A glutamate on a loop near the start of the chain is the most distinctive residue of this site on bacterial flavoredoxin, a surface otherwise made largely of aliphatic and small polar side chains. The binder is a nanobody of 113 residues. All structures and effects on binding described here are computed predictions, not measurements.

Target sequence: MTVDKIPDEAIVIRGGRNRPEDIERGFGTHPSGVTGISVESAIGLSIEQLAAKIPHGQIGVTSVGAVRASGGDVIRTSGRSPSHATLTGLTPQQISSLLTPTIANPAKAN

Starting nanobody: QVQLQESGGGLVQAGGSLRLSCAASGNSYDLIIMGWYRQAPGKEREFVAAIKFNGIAFYADSVKGRFTISRDNAKNTVYLQMNSLKPEDTAVYYCASNGGLYWGQGTQVTVSS

The two are predicted to dock like this:
């Protein structure tokens, strides 16, 4: 089965503070065999829309292009939503640098 | 809601420089990550550079060391300084926000040999 390549412009988000220790705690291997952390990534959606199911009050934001420029990748993987993906190929420190500082989750009420 | 307006494109000889600007309007949540993308005739649009609201920048390998992206949050403006231009940099350059949710109209950059 061919996996669709996520375009470089796609936004990437992950709930929580995304400190290196938080990333390391979330590191795992997806059933597809891709090792990394779960993220949400899509084009055509606002940050609020993409974050709609994220329960955390803070989110980290980056782009697929930024991940690839750092030497990693964002691979479409099945998960709890159609925008689920796995960020792979980077250390927890590199991933934290891409996803911090965080912003307030716009999908949560003020 | 978000408006993006590029400027600064034009014709330049190889080895020359250009500075592109993208004036943006919109709320802060629509401008978290800003970027430049380019499309040459007959090719897919490709990533050039992106910059987060905190100033951290990322570059495609093909432009590293030659292009510099920056942003002025007080003016809601993103810049792309392009040095050592090559004919293969010829393209329409687009400003985009938040992973391509909003796009500018594009500005032509033509690099002659």
């Amino acid at each position: 089965m061919t996996v669709d390549k996520i375009p470089d412009e796609a936004i990437v988000i992950r709930g929580g503070r995304n400190r290196p220790e938080d990333i390391e705690r979330g590191f795992g291997t997806h059933p597809s065999g891709v090792t990394g952390i779960s993220v949400e990534s899509a084009i055509g959606l606002s940050i609020e829309q993409l974050a709609a199911k994220i329960p955390h009050g803070q989110i980290g934001v980056t782009s697929v292009g930024a991940v690839r420029a750092s030497g990693g990748d964002v691979i479409r993987t099945s998960g709890r939503s159609p925008s689920h993906a796995t960020l792979t190929g980077l250390t927890p420190q590199q991933i934290s640098s891409l996803l911090t500082p965080t912003i307030a989750n716009p999908a949560k009420a003020n | 809601q978000v408006q993006l307006q590029e400027s600064g494109g034009g014709l330049v000889q190889a080895g020359g420089s250009l500075r592109l600007s993208c004036a943006a309007s919109g709320n802060s949540y629509d401008l978290i990550i800003m970027g430049w993308y380019r499309q040459a005739p007959g090719k897919e649009r490709e990533f050039v550079a992106a910059i987060k609201f905190n100033g951290i920048a990322f570059y495609a390998d093909s432009v590293k060391g030659r292009f510099t992206i920056s942003r002025d949050n007080a003016k809601n403006t993103v810049y792309l300084q392009m040095n050592s231009l090559k004919p293969e940099d010829t393209a329409v350059y687009y400003c985009a926000s938040n992973g391509g949710l909003y796009w500018g109209q594009g500005t032509q950059v033509t690099v002659s040999s």

Numbering runs sequentially along each chain and follows no antibody scheme. The glutamate is target Glu9, which forms a salt bridge with the nanobody's Arg45 and lies against its Tyr37 and Trp103, all framework residues. Each round makes one substitution in the nanobody and compares the result with the parent, the best design so far.

## Round 1: position 53

What happens with methionine in place of Phe53, in CDR2?

Predicted affinity falls, and the parent stays. The phenylalanine rests against target Ile103, whereas the methionine variant cannot be placed reliably on the target. A rigid ring may suit this spot better than a flexible chain, but without a dependable structure that is a guess.

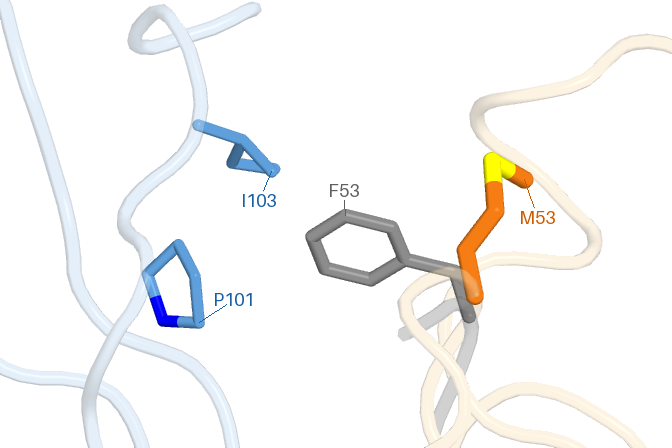
Methionine in place of Phe53 near target Pro101 and Ile103, with the old side chain gray, the new one orange and target residues blue. Dashes in these pictures mark polar contacts in a single prediction; the text goes by what most predictions agree on, which may be fewer bonds.

## Round 2: position 98

How does the design fare with alanine in place of Asn98, in CDR3?

Predicted affinity rises sharply, and this variant becomes the parent. Asparagine holds a polar amide against target Ile11 and Ile47, while alanine touches just Ile11. The neighboring binder residue, Gly99, now forms backbone-to-backbone hydrogen bonds with target Glu9 and Gly44. Removing the amide probably lets the loop settle closer, outweighing the contacts that binder Ile32 and Asn54 lose.

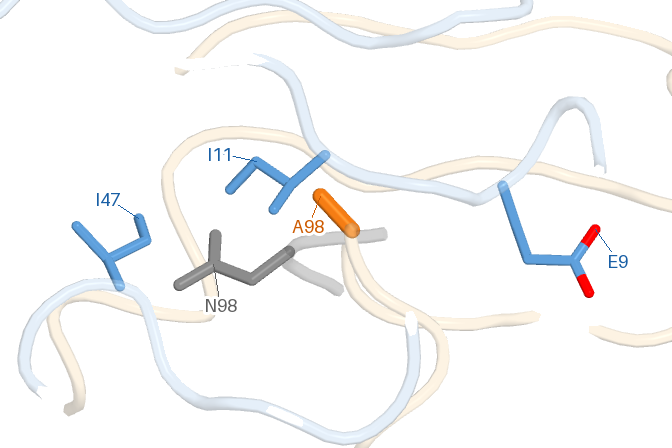
Alanine in place of Asn98, with target Glu9, Ile11 and Ile47.

## Round 3: position 99

What does arginine in place of Gly99, in CDR3, do?

It brings a steep fall in predicted affinity and is dropped. Glycine pairs its backbone with target Glu9 and Gly44, but with arginine no trustworthy complex emerges. A positive charge near a glutamate might look attractive, yet such close backbone pairing probably leaves no room for a long side chain.

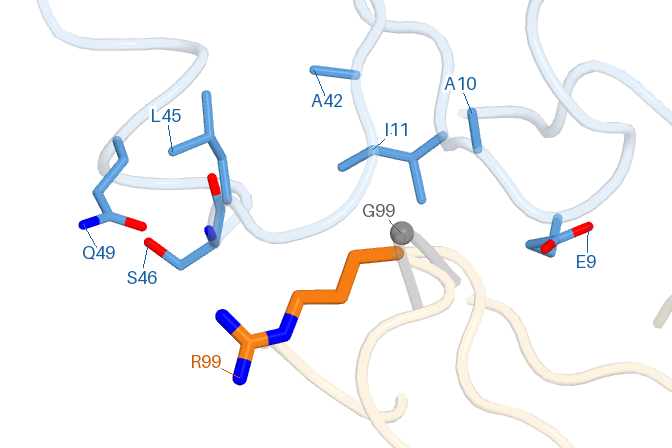
Arginine in place of Gly99, among target residues including Glu9, Ile11 and Leu45.

## Round 4: position 32

What follows from aspartate in place of Ile32, in CDR1?

Predicted affinity falls a long way, so isoleucine stays. It makes a hydrophobic contact with target Ile103, whereas aspartate lies against target Pro101 in a shifted complex. Binder Arg45 loses its salt bridge, and binder Ile33 and Ala98 part from target Val61 and Ile11, respectively. A carboxylate is costly to strip of water, which may be why it unsettles this nonpolar contact.

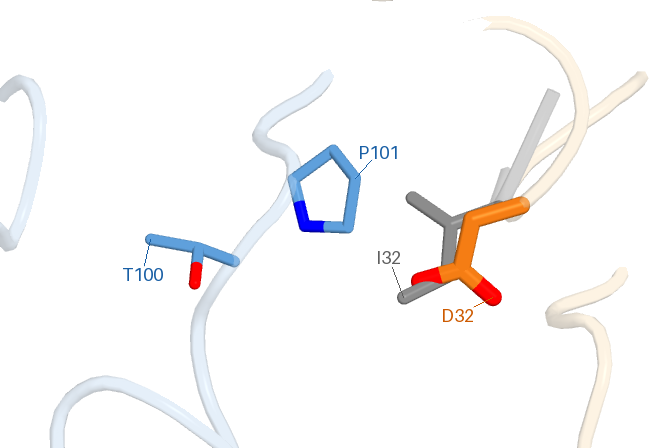
Aspartate in place of Ile32 near target Thr100 and Pro101, with the old binder laid onto the new pose.

## Round 5: position 52

What is the effect of leucine in place of Lys52, in CDR2?

A large fall in predicted affinity leaves the parent unchanged. Lysine donates hydrogen bonds to the backbone of target Val61 and Leu98. Leucine has no donor in its side chain and simply leans on target Thr62. Binder Gly99 also loses its backbone pairing, and new hydrophobic contacts from binder Ile32 and Ile33 do not compensate. The target's carbonyls here seem to need a polar partner.

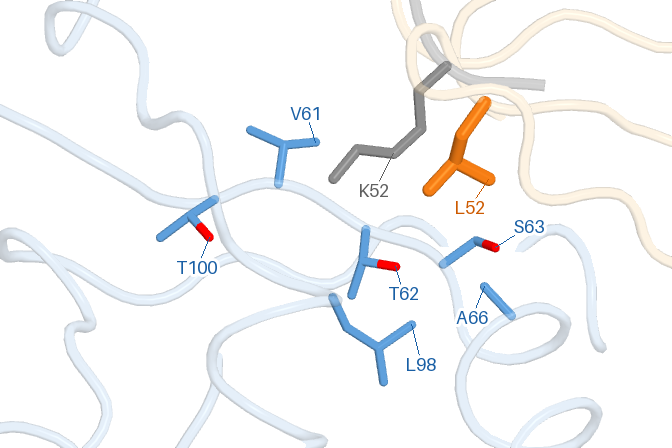
Leucine in place of Lys52, with target residues including Val61, Thr62 and Leu98.

## Round 6: position 29

How does asparagine in place of Tyr29, in CDR1, turn out?

Predicted affinity rises, and the substitution is carried forward. Tyrosine lies against target Ile103 and Pro106, while asparagine only grazes Ile47 and Pro106. Binder Phe53 gains contact with target Pro101, but binder Lys52 loses its bond to target Val61. These contacts do not readily explain the gain.

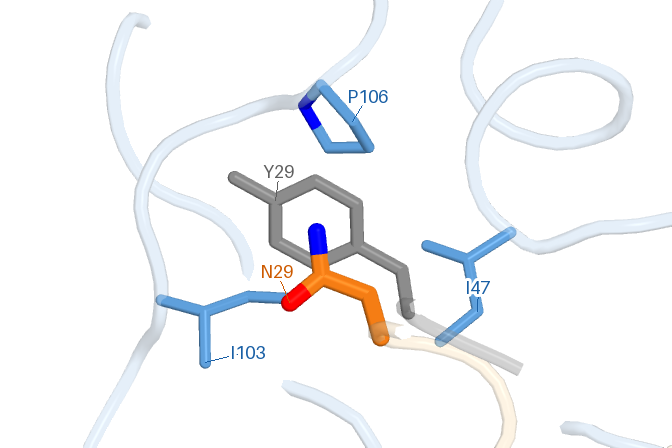
Asparagine in place of Tyr29, with target Ile47, Ile103 and Pro106.

## Round 7: position 50

What comes of aspartate in place of Ala50, in CDR2?

With a rise in predicted affinity, this variant takes over as parent. Alanine scarcely reaches target Ser63, whereas aspartate forms a hydrogen bond with it. Binder Lys52 regains its bond to target Val61 and binder Phe47 adds a backbone hydrogen bond to target Asp8, though binder Phe53 leaves Pro101. Unlike at position 32, the carboxylate finds a polar partner, which probably repays the cost of shedding water.

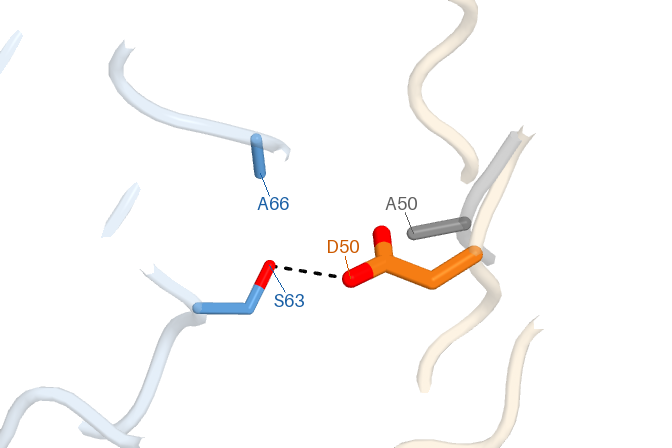
Aspartate in place of Ala50, with target Ser63 and Ala66.

## Round 8: position 52

What does leucine in place of Lys52 do in the current parent?

Predicted affinity again falls heavily, and lysine is kept. Its hydrogen bonds to target Val61 and Leu98 give way to a faint touch on Val61, and binder Phe47 loses its bond to target Asp8. The same result in two different parents supports the inference that the lysine's amino group matters.

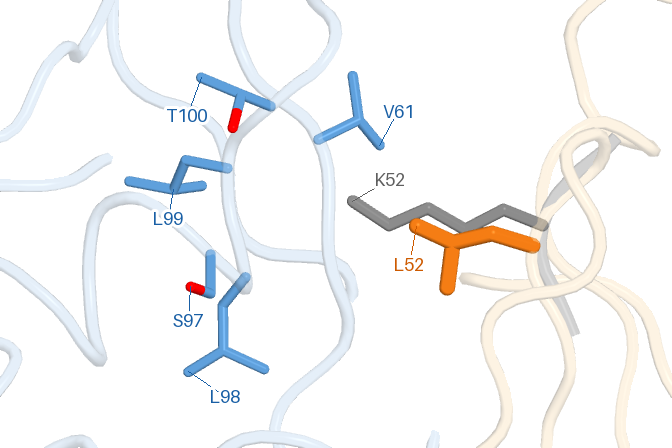
Leucine in place of Lys52, with target residues including Val61, Leu98 and Thr100.

## Round 9: position 98

What happens with glycine in place of Ala98, in CDR3?

Predicted affinity holds about level, so alanine remains. Glycine gives up the contact with target Ile11 and only brushes Leu45. Binder Ile32 and Phe53 gain hydrophobic contacts, while binder Asp30 loses its contacts and Phe47 its hydrogen bond. This suggests that the gain in round 2 owes more to removing asparagine than to alanine's methyl group.

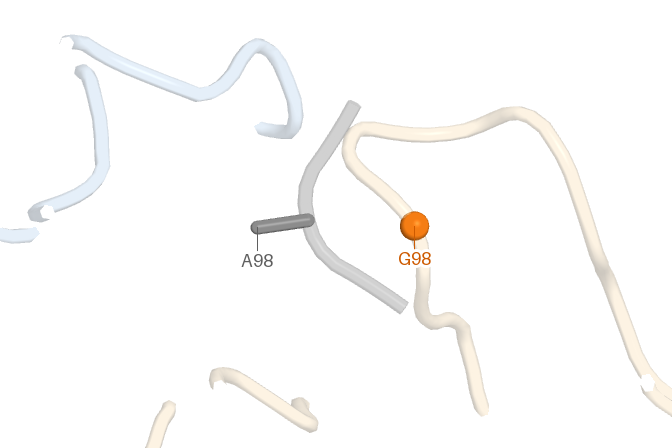
Glycine in place of Ala98, with the old binder laid onto the new pose and no target residue close enough to draw.

## Round 10: position 33

How does leucine in place of Ile33, in CDR1, compare?

There is no real change in predicted affinity, and the parent stands. Isoleucine sits against target Val61 and Thr62, and leucine against Thr62 and Ser63. This strand apparently accepts either branching pattern in a hydrophobic side chain of this size.

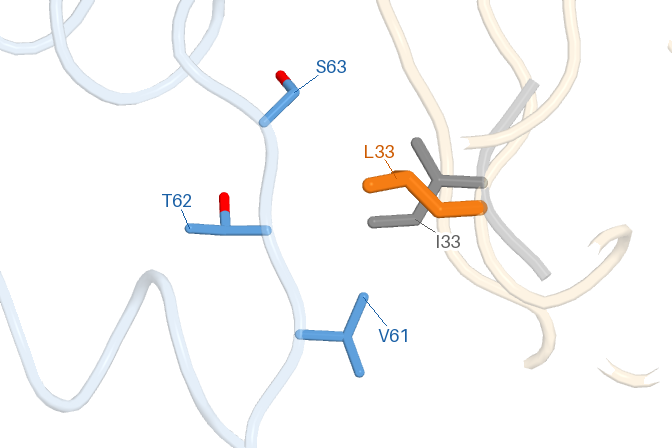
Leucine in place of Ile33, with target Val61, Thr62 and Ser63.

## Round 11: position 30

What results from glutamine in place of Asp30, in CDR1?

Predicted affinity is essentially unchanged, and glutamine is not adopted. Aspartate touches target Ser46 and hydrogen-bonds to the backbone of Ile47, while glutamine makes no lasting contact. Binder Ile32 moves from target Ile103 to Ile47, and binder Phe53 picks up Ile103. Either these contacts offset the lost bond or it contributes little.

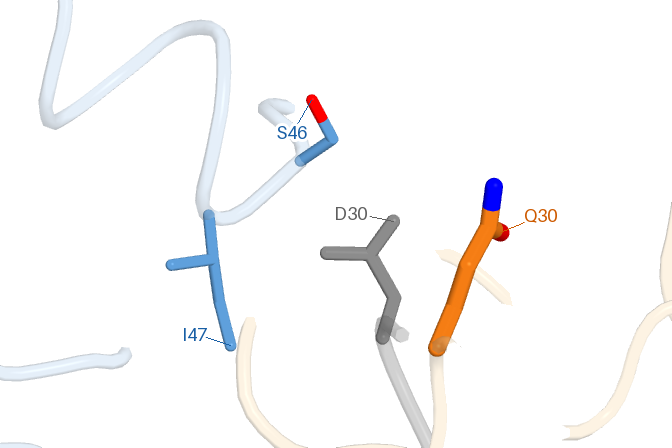
Glutamine in place of Asp30, with target Ser46 and Ile47.

## Round 12: position 50

What does glycine in place of Asp50, in CDR2, do?

Predicted affinity falls sharply, so aspartate stays. The hydrogen bond to target Ser63 disappears, and glycine offers no steady contact in return. Aspartate outperforms both alanine and glycine, which points to the value of that bond. Glycine may also loosen the binder's own strand.

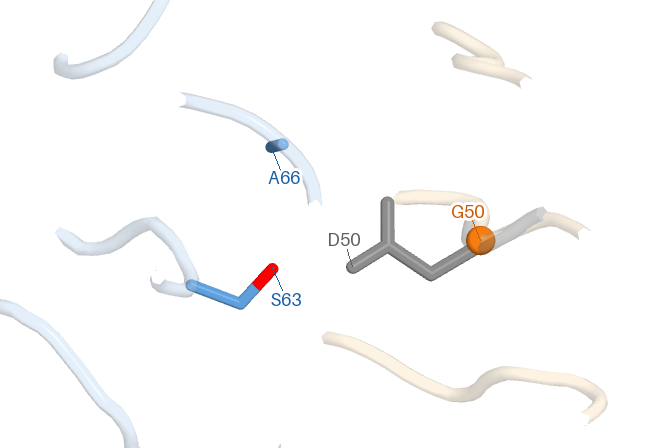
Glycine in place of Asp50, with target Ser63 and Ala66.

## Round 13: position 30

How does the design respond to arginine in place of Asp30?

Predicted affinity hardly moves, and the parent is retained. Arginine gives up aspartate's contacts with target Ser46 and Ile47 and finds no stable partner, while binder Ile32 gains contact with Ile47. Tolerance of a reversed charge suggests that this side chain can point into solvent.

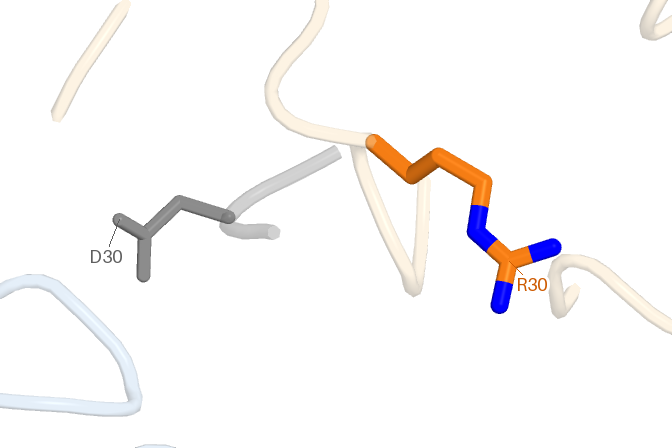
Arginine in place of Asp30, with the old binder laid onto the new pose and no target residue near enough to show.

## Round 14: position 99

What follows from tyrosine in place of Gly99, in CDR3?

The fall in predicted affinity is large, and glycine remains. Tyrosine contacts target Ala10, Ile11, Ile47 and Ser63, but the backbone pairing with Glu9 and Gly44 is gone. So are the salt bridge of binder Arg45 and the contact between binder Ala98 and target Ile11. As with arginine, bulk probably keeps the loop from seating, and the added contacts do not make up for it.

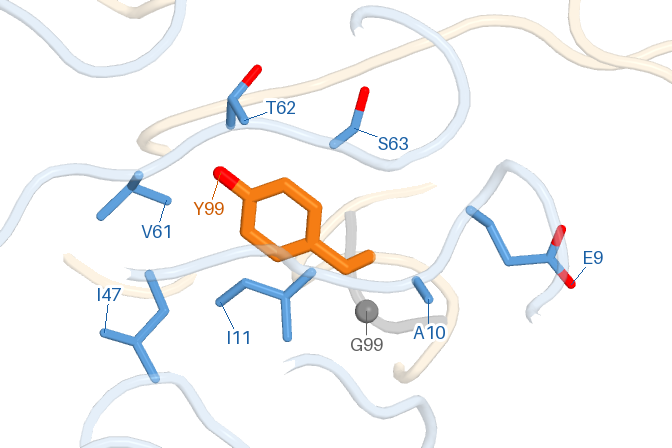
Tyrosine in place of Gly99, among target residues including Glu9, Ala10, Ile11, Ile47 and Ser63.

## Round 15: position 30

What is the effect of threonine in place of Asp30?

The parent stays, with predicted affinity much the same for both. Threonine lightly touches target Ser46 and Ile47 without aspartate's hydrogen bond, and binder Lys52 gains contact with target Thr62. Since glutamine, arginine and threonine all do without that bond, it appears dispensable.

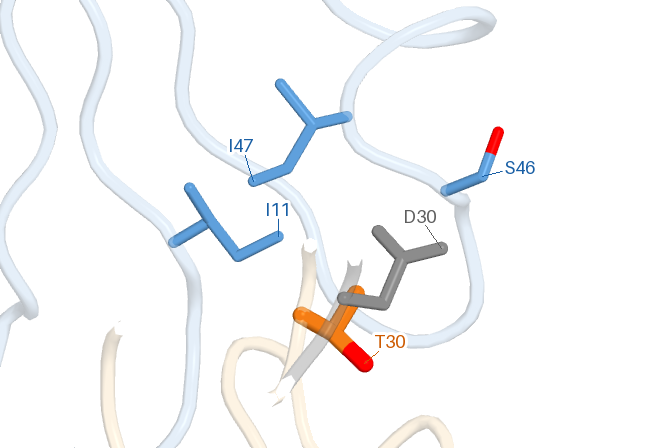
Threonine in place of Asp30, with target Ile11, Ser46 and Ile47.

## Round 16: position 56

How does phenylalanine in place of Ile56, in CDR2, turn out?

Predicted affinity stays about where it is, and isoleucine is kept. Both side chains merely skim target Thr100 and Pro101. Binder Lys52 gains contact with target Thr62, while binder Phe47 loses its bond to target Asp8. The position seems too peripheral for a larger hydrophobic group to help.

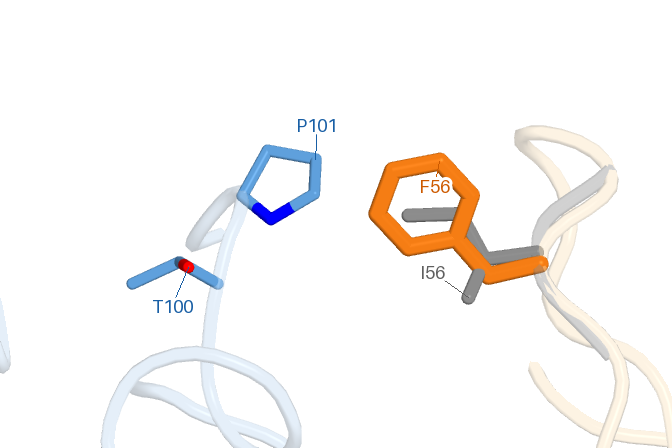
Phenylalanine in place of Ile56, with target Thr100 and Pro101.

## The resulting design

The best design is the one made in round 7, carrying Asn29, Asp50 and Ala98. Its predicted affinity is far above that of the starting nanobody, and its interface is modelled with confidence.

Final nanobody: QVQLQESGGGLVQAGGSLRLSCAASGNSNDLIIMGWYRQAPGKEREFVADIKFNGIAFYADSVKGRFTISRDNAKNTVYLQMNSLKPEDTAVYYCASAGGLYWGQGTQVTVSS

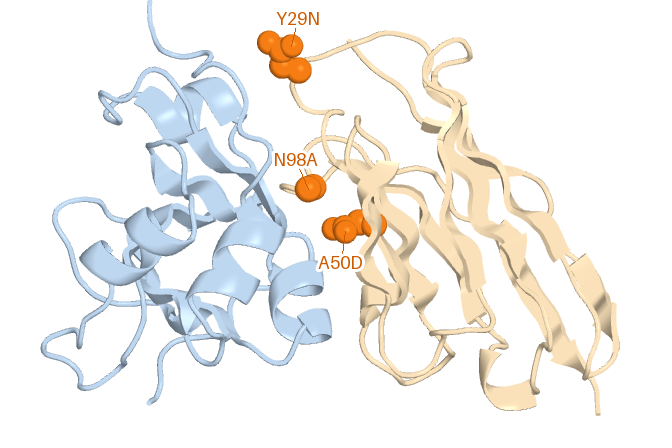
The whole final complex, with the target pale blue, the binder pale orange and the side chains that differ from the start as orange spheres.

## What this target wants

The predictions favor a CDR3 that lies close to the target, with alanine or glycine at binder position 98 and glycine at 99, whose backbone pairs with target Glu9 and Gly44. They also favor well-matched polar groups in CDR2: aspartate at 50 for target Ser63, and lysine at 52 for the backbone of target Val61 and Leu98.

In CDR1, the preference is for a hydrophobic residue at 32 facing target Ile103, isoleucine or leucine at 33, and asparagine over tyrosine at 29. Binder Arg45, Tyr37 and Trp103 surround target Glu9, and binder Phe47, Phe58 and Leu101 add further contact, though none of these is tested by substitution. Positions 30 and 56 tolerate the changes tried.

The predictions argue against bulk at 99, asparagine at 98, aspartate at 32, leucine at 52, glycine at 50 and, less firmly, methionine at 53.